Scientist: What is the target, and where does the binder sit?

Colleague: It is transcription factor Pcc1 from Giardia intestinalis. The binder, a nanobody, covers a largely helical surface and the loop around target Val32. All structures and outcomes here are computed, with no experimental confirmation.

Scientist: The target sequence is MSSGKHFSGALTLALSSSEEVDVLVKSLQGGVSLDAADTVTFSVEDTTVTVLIRASTLKQLRKMYGSYCEAADLVLETISRLGKTTIKN

The starting nanobody is QVQLVESGGGLVQAGGSLRLSCAASGSIFGVLLAGWYRQAPGKQRELVATILPFDYILYADSVKGRFTISRDNAKNTVYLQMNSLKPEDTAVYYCRHVGLKDFGFSQYWGQGTQVTVSS

Structure prediction before any mutation:
């Protein structure tokens, strides 16, 4: 059992379309590999995404929060720059 | 330590084709993005094609219909098939891999491979 301490942070992202939401959530979910102490969960309301990050230490929370901020920034910038053609290989 | 190695560049006549490869020399877990950028002389580096998770593929408008990005996860290799090449495609092409796994965000760039398209 984990200690009683839990630390959390959230990214709240108001996006412009359901397509942007779908791409972002699916992209970030691919990086999630959970242990019992640390979790990342996603919720969507309209076109607002909340990424809830839970960690057993503040150092881990900071690292996870920073990583997900960087990843979200990259995904959203990529969508903005390229427009869209989705091609499965 | 991961290193990316591009290959497949060269000189080709307009209308021709080239296939670029980008092989990773180590394990990249949690690949968030694999993609190709290019930089022509005197210009800023621009994103050309990218693969996001679940095969979400995006292309710059200037290459749509002519370039195809793909990957072979077993070989940790990303490809760019470039067809109907034009002189304006002349640039150094760089591959990029970005990983997101649990507690880490990592970025890697290749050294670049020259593509020259003669008219």
């Amino acid at each position: 059992m984990s200690s009683g301490k839990h630390f959390s942070g959230a990214l709240t992202l108001a996006l412009s379309s359901s397509e942007e939401v779908d791409v972002l959530v699916k992209s970030l979910q691919g990086g999630v590999s959970l242990d019992a102490a640390d979790t990342v969960t996603f919720s969507v309301e309209d076109t607002t995404v909340t990424v809830l990050i839970r960690a057993s230490t503040l150092k881990q929370l900071r690292k996870m929060y920073g990583s997900y901020c960087e990843a979200a920034d990259l995904v959203l910038e990529t969508i903005s720059r390229l427009g869209k053609t989705t091609i499965k290989n | 330590q991961v290193q990316l190695v591009e290959s497949g560049g060269g000189l080709v006549q307009a209308g021709g084709s080239l296939r670029l490869s980008c092989a990773a020399s180590g394990s990249i877990f949690g690949v968030l993005l694999a993609g190709w950028y290019r930089q022509a002389p005197g210009k800023q580096r621009e994103l050309v094609a990218t693969i996001l998770p679940f095969d979400y593929i995006l292309y710059a408008d200037s290459v749509k219909g002519r370039f195809t990005i793909s990957r072979d996860n077993a070989k940790n290799t990303v490809y760019l098939q470039m067809n109907s090449l034009k002189p304006e495609d002349t640039a150094v092409y760089y591959c990029r891999h970005v990983g997101l796994k649990d507690f880490g965000f990592s970025q890697y760039w290749g050294q670049g491979t020259q593509v020259t398209v003669s008219s």

Numbering is sequential along each chain, without an antibody scheme. Mutations are in the binder, and the residues they contact are the target's.

The first mutant has phenylalanine in place of CDR1's Leu32, which touches Ser27, Ala71 and Val75, and lysine for CDR2's Ile57, which grazes Thr85 and Thr86. Would it bind less well?

Colleague: No, it is predicted to bind better, and becomes the incumbent, our best so far. The pose shifts, and Phe32 meets Gly31, Ala71, Leu74 and Val75, while Lys57 has no lasting contact. The ring probably covers this nonpolar patch more fully.

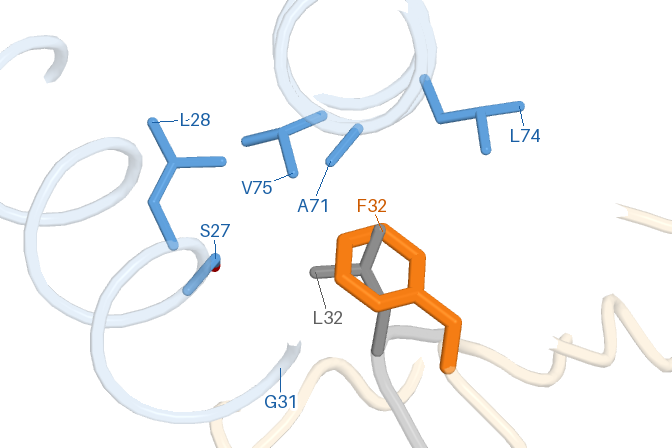
Phenylalanine replaces Leu32 near target Ala71, Leu74 and Val75, with the old side chain gray, the new orange and target residues blue. The close-ups each come from a single predicted structure, whose polar contacts are dashed; some don't hold up in repeat predictions, and the text doesn't count them.

Scientist: Next, leucine replaces Phe32, and lysine replaces CDR3's Phe105, which lies against Ser67, Glu70, Ala71 and Leu74. How does recognition change?

Colleague: It worsens sharply in the prediction. Leu32 still reaches the patch, but Lys105 keeps only Glu70. An opposite charge seems a poor substitute for the ring's packing.

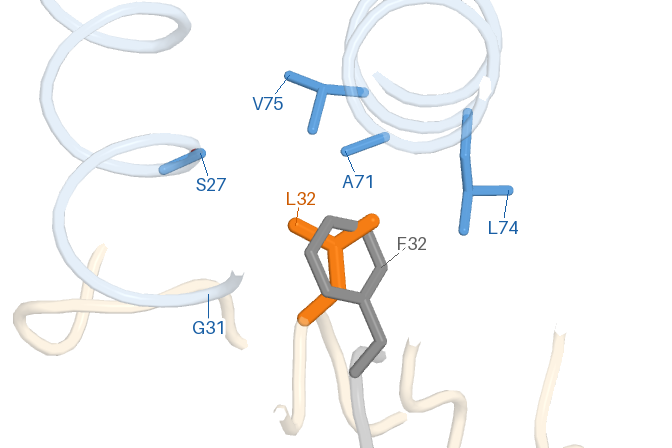
Leucine replaces Phe32 near target Ser27, Ala71 and Val75.

Scientist: Take methionine for Leu52, which brushes Val23, Ser27 and Val75; arginine for Leu100, which brushes Gly31, Val32 and Ser67; and tryptophan for Phe103, which contacts Lys63, Met64 and Ser67. Weaker or stronger association?

Colleague: Weaker, as modelled. Met52 packs against Val23, Val75 and Thr78, and Arg100 hydrogen-bonds to Gly31's backbone, but Trp103 retains only Lys63. It may be too bulky there.

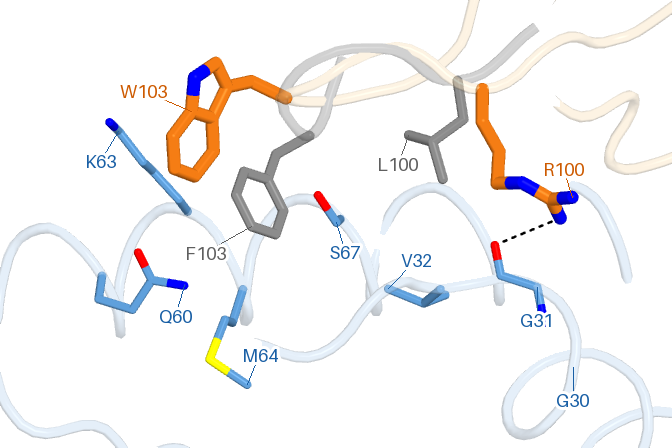
Tryptophan replaces Phe103 and arginine replaces Leu100 near target Gly31, Lys63 and Met64.

Scientist: Does binding suffer with serine in place of Phe32 and tryptophan in place of Phe105, the two rings against Ala71 and Leu74?

Colleague: It does, heavily, by prediction. The pose moves and Ser32 touches only Ser27. Trp105 finds Leu28 and Tyr68, but binder Phe103 loses its contacts. Shrinking one ring and enlarging the other apparently unseats CDR3.

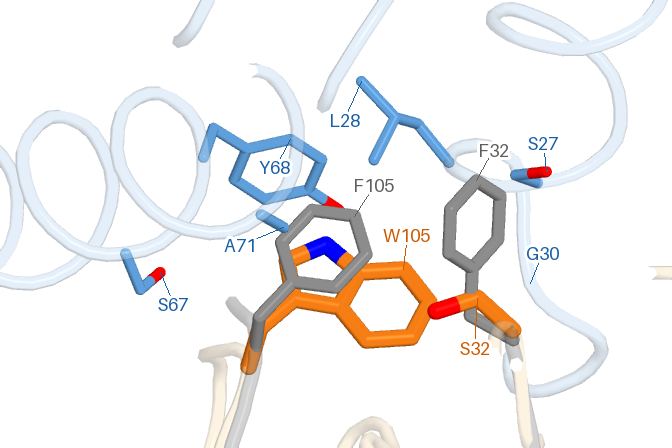
Tryptophan replaces Phe105 and serine replaces Phe32 near target Ser27, Leu28 and Tyr68, with the old binder overlaid on the new pose.

Scientist: What is the effect of isoleucine for Tyr56, which rests on Val23, with tyrosine for Phe103, beside Lys63, Met64 and Ser67?

Colleague: Positive, as computed, and both carry forward. Ile56 adds Lys26. Tyr103 keeps the old contacts, adds Val32 and Leu34, and hydrogen-bonds to Asp38 and Asp35's backbone. Its hydroxyl plausibly ties the ring to the target loop.

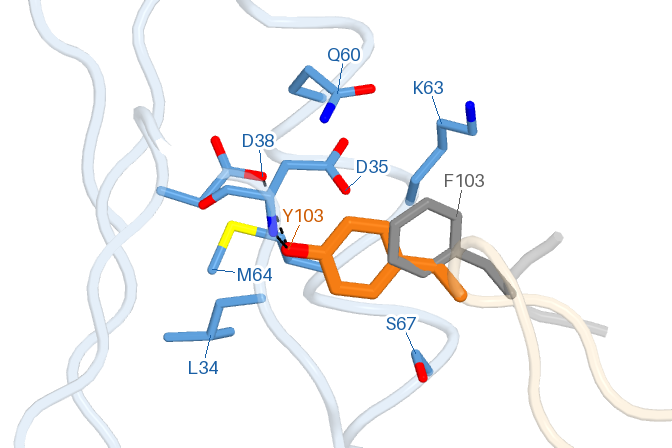
Tyrosine replaces Phe103 near target Leu34, Asp35 and Asp38.

Scientist: Now alanine replaces Phe54, which touches Lys26 and Gly30; tyrosine replaces Gly99, which has no stable contact; and isoleucine replaces Leu100, against Val32. Would this bind less well?

Colleague: No, predicted binding improves, making this the incumbent. Ala54 grazes Lys26, Tyr99 stays unengaged and Ile100 keeps Val32. Binder Asp102 gains a salt bridge to Lys63, and Tyr103 a backbone hydrogen bond with Ser67. CDR3 may settle better, though no single mutation can be credited.

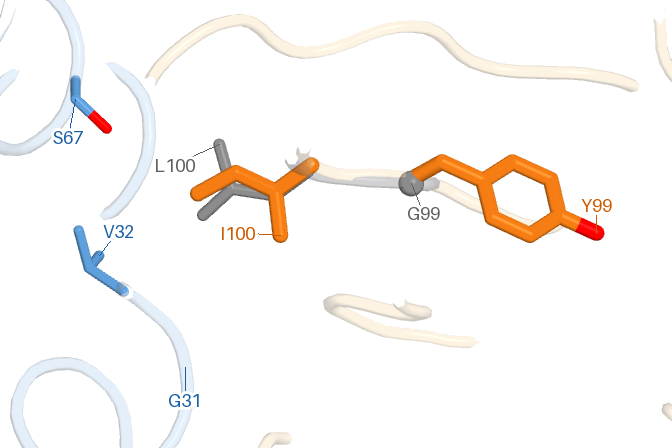
Isoleucine replaces Leu100 and tyrosine replaces Gly99, shown with target Gly31, Val32 and Ser67.

Scientist: How does recognition respond to serine for Ala54, near Lys26, and valine for Ile100, against Val32?

Colleague: It worsens in the model. Ser54 hydrogen-bonds to Lys26's backbone, but Val100 hardly reaches Val32, and binder Tyr103 loses Leu34. Valine is probably too short.

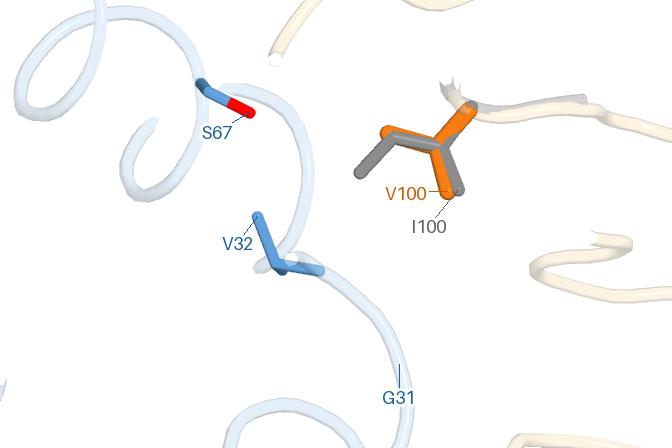
Valine replaces Ile100 near target Gly31 and Val32.

Scientist: Consider isoleucine for Tyr59, which skims Leu82; leucine for Asp102, paired with Lys63 but near like-charged Asp35; and serine for Tyr103, which spans Asp38 to Ser67. Weaker or stronger?

Colleague: Much weaker, by prediction. Ile59 still skims Leu82, Leu102 trades the salt bridge for Met64, and Ser103 holds nothing steadily. Losing the tyrosine's network likely costs most.

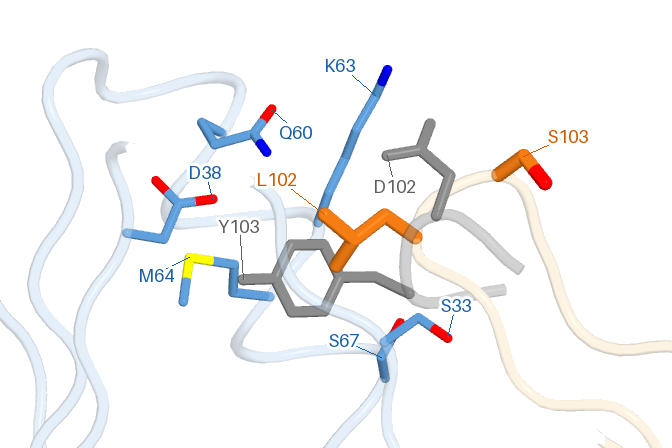
Serine replaces Tyr103 and leucine replaces Asp102 near target Asp38, Lys63 and Met64, with the old binder overlaid on the new pose.

Scientist: Is binding damaged by leucine for Phe32 and methionine for Phe105, which share Ala71 and Leu74?

Colleague: Yes, modelled binding drops. The pose shifts, Leu32 loses Gly31, and Met105 keeps just Glu70 and Leu74. Being hydrophobic seems insufficient without a ring's breadth.

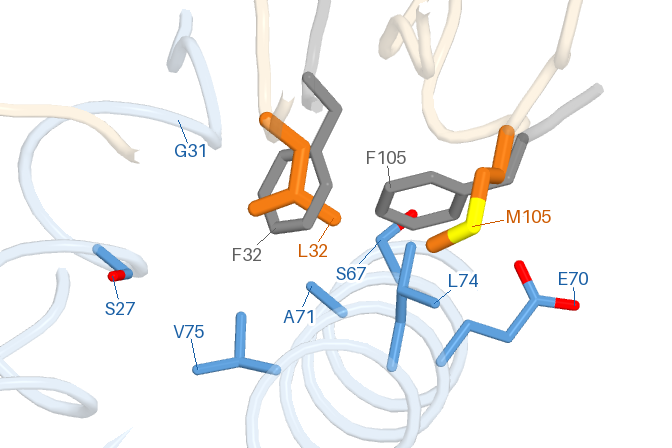
Leucine replaces Phe32 and methionine replaces Phe105 near target Glu70, Ala71 and Leu74.

Scientist: And the effect of isoleucine for Phe32 with leucine for Phe105, on that same surface?

Colleague: Strongly negative, as computed. Ile32 holds only Ala71 and Val75, and Leu105 only Glu70 and Leu74. Branched chains appear to leave the helix partly uncovered.

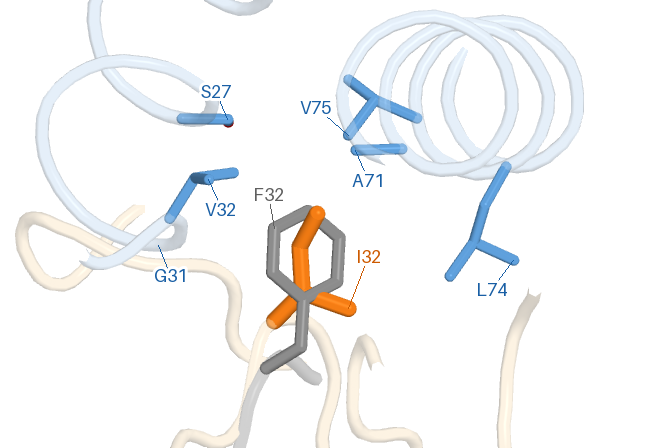
Isoleucine replaces Phe32 near target Ala71, Leu74 and Val75.

Scientist: Suppose tyrosine replaces Ile56, against Val23 and Lys26, and arginine replaces Phe105, beside Glu70. Would that bind less well?

Colleague: Yes, far less well in the prediction, although Tyr56 hydrogen-bonds to Asp22 and Arg105 forms salt bridges with Glu70, Asp73 and Glu77. The pose moves, and binder Ile100 and Asp102 lose their partners. Exposed charge pairs probably cannot repay the lost packing.

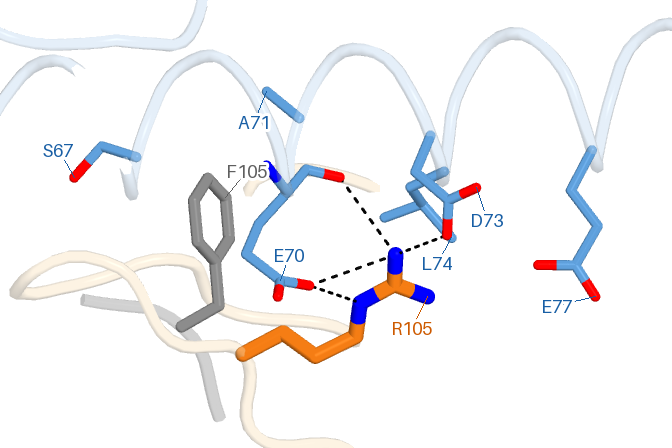
Arginine replaces Phe105 near target Glu70, Asp73 and Glu77.

Scientist: What happens to recognition with asparagine in place of both Leu33, lightly touching Leu74 and Thr78, and Phe105, stretching from Ser67 to Leu74?

Colleague: Predicted recognition falls steeply. Asn33 grazes Thr78, and Asn105 hydrogen-bonds to Glu70 but gives up the rest. A small amide presumably cannot cover Ala71 and Leu74.

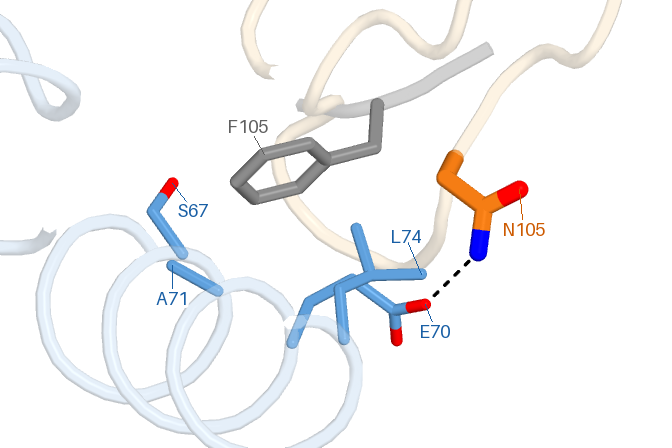
Asparagine replaces Phe105 near target Glu70, Ala71 and Leu74.

Scientist: Does association weaken or strengthen with glycine for Phe29, which has no settled contact, and lysine for Ile100, against Val32?

Colleague: It weakens, as modelled. Gly29 remains unengaged and Lys100 still touches Val32, so their contacts don't explain it. Glycine might loosen CDR1.

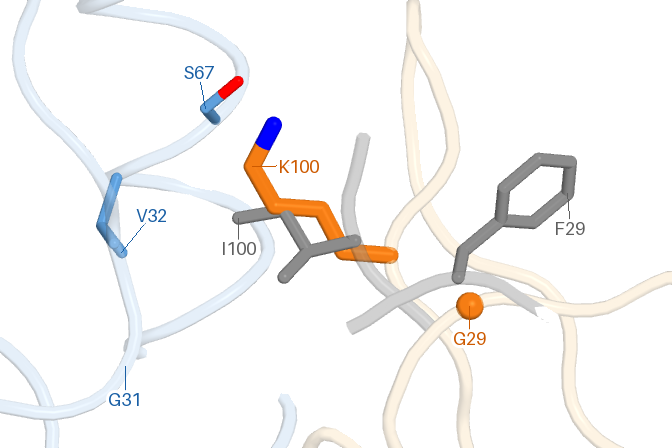
Lysine replaces Ile100 and glycine replaces Phe29, shown with target Gly31 and Val32.

Scientist: Does valine for Phe32, on the Ala71 patch, with tyrosine for Ala54, near Lys26, harm binding?

Colleague: Severely, by prediction. Tyr54 packs against Lys26, and the valine makes a backbone hydrogen bond with Ser27 but packs only against Ala71. It looks too small for the patch.

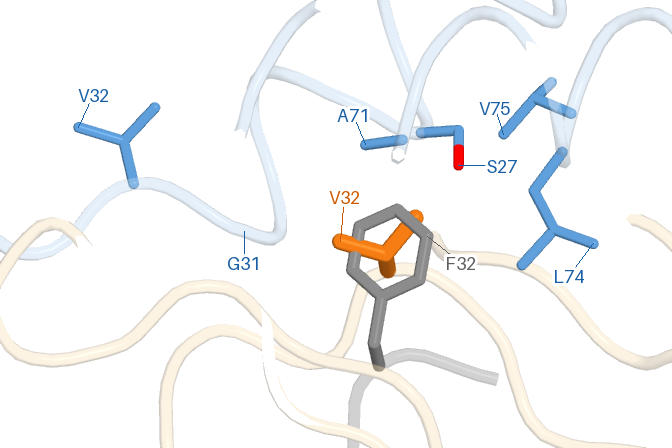
Valine replaces Phe32 near target Ser27 and Ala71.

Scientist: What is the effect of asparagine for Ile56, touching Val23 and Lys26, with methionine for Ile100, touching Val32?

Colleague: Negative, in the model. Met100 retains Val32, whereas Asn56 scarcely meets Val23, suggesting that position 56 prefers a nonpolar side chain.

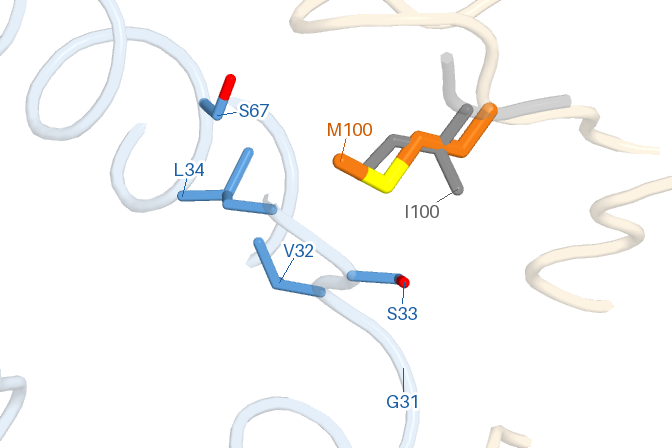
Methionine replaces Ile100 near target Val32 and Leu34.

Scientist: Take methionine for Phe32, on the Ala71 patch; threonine for Leu33, grazing Leu74 and Thr78; and arginine for Leu58, against Ile79 and Leu82. Would this bind less well?

Colleague: Yes, predicted binding is far poorer. In a shifted pose, Met32 loses Gly31 and Leu74, Thr33 just brushes Leu74, and Arg58 loses Ile79. Thinner packing on two hydrophobic patches is the likely cause.

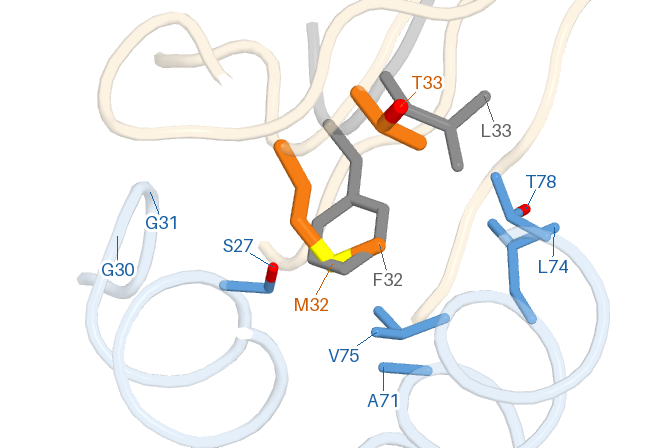
Methionine replaces Phe32 and threonine replaces Leu33 near target Ala71, Leu74 and Thr78.

Scientist: How is recognition altered by lysine for Leu58, against Ile79 and Leu82, and asparagine for Tyr103, bonded to Asp35 and Asp38?

Colleague: It is computed to worsen greatly. The binder shifts, Lys58 leaves its patch for a salt bridge with Glu19, and Asn103 only skims Lys63 and Glu70. Both ends of the interface seem to lose their grip.

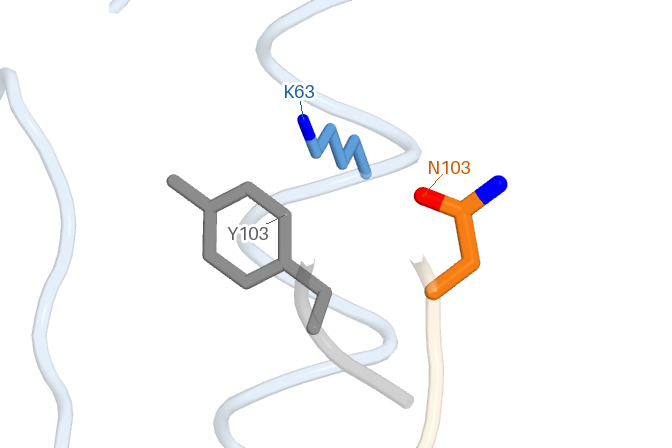
Asparagine replaces Tyr103 near target Lys63, with the old binder overlaid on the new pose.

Scientist: Is association weaker or stronger with isoleucine for Leu52, loosely touching Val23, Ser27, Val75 and Thr78, and aspartate for Ala54, near Lys26?

Colleague: Much weaker, as predicted by the model. Both new residues make only glancing contacts, and Asp54 forms no salt bridge with Lys26. Binder Tyr103 loses its hydrogen bonds to Asp35 and Asp38, a distant effect the local contacts don't explain.

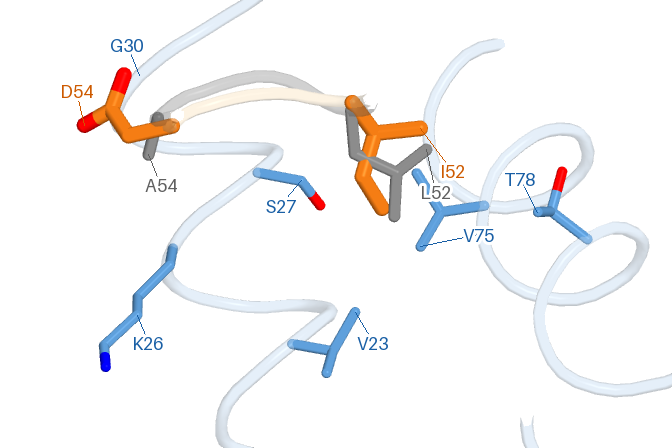
Isoleucine replaces Leu52 and aspartate replaces Ala54 near target Val23, Lys26 and Ser27.

Scientist: Which design is best overall?

Colleague: The incumbent carrying Phe32, Ala54, Ile56, Lys57, Tyr99, Ile100 and Tyr103. It is predicted to bind far better than the start, with a confidently modelled interface.

Its sequence is QVQLVESGGGLVQAGGSLRLSCAASGSIFGVFLAGWYRQAPGKQRELVATILPADIKLYADSVKGRFTISRDNAKNTVYLQMNSLKPEDTAVYYCRHVYIKDYGFSQYWGQGTQVTVSS

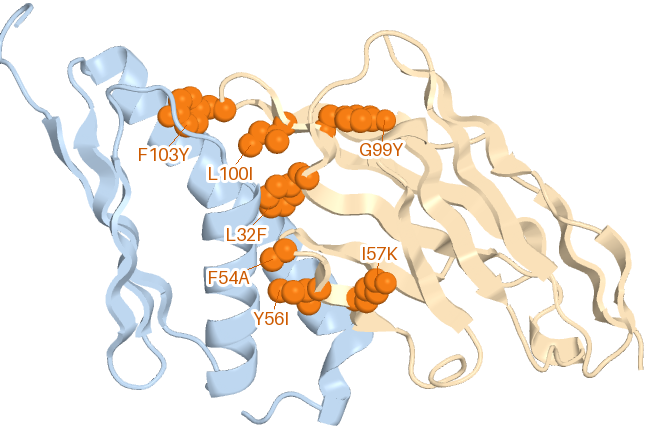
The final complex shows the target in pale blue, the binder in pale orange and the changed side chains as orange spheres.

Scientist: So what does this target want from a binder?

Colleague: The predictions favor phenylalanines at binder positions 32 and 105, covering the helix around target Ala71 and Leu74, and tyrosine at 103, packing against Met64 while hydrogen-bonding to Asp35 and Asp38. Nonpolar support comes from Ile100 on Val32, Ile56 on Val23, and Leu58 on Ile79 and Leu82, while Asp102 pairs with Lys63. Position 54 can be small.

Mutations always come in groups here, so individual roles are inferred. Still, the predictions argue against shrinking those three rings, enlarging them to tryptophan, or trading hydrophobic packing for charged or small polar side chains, even when new salt bridges form.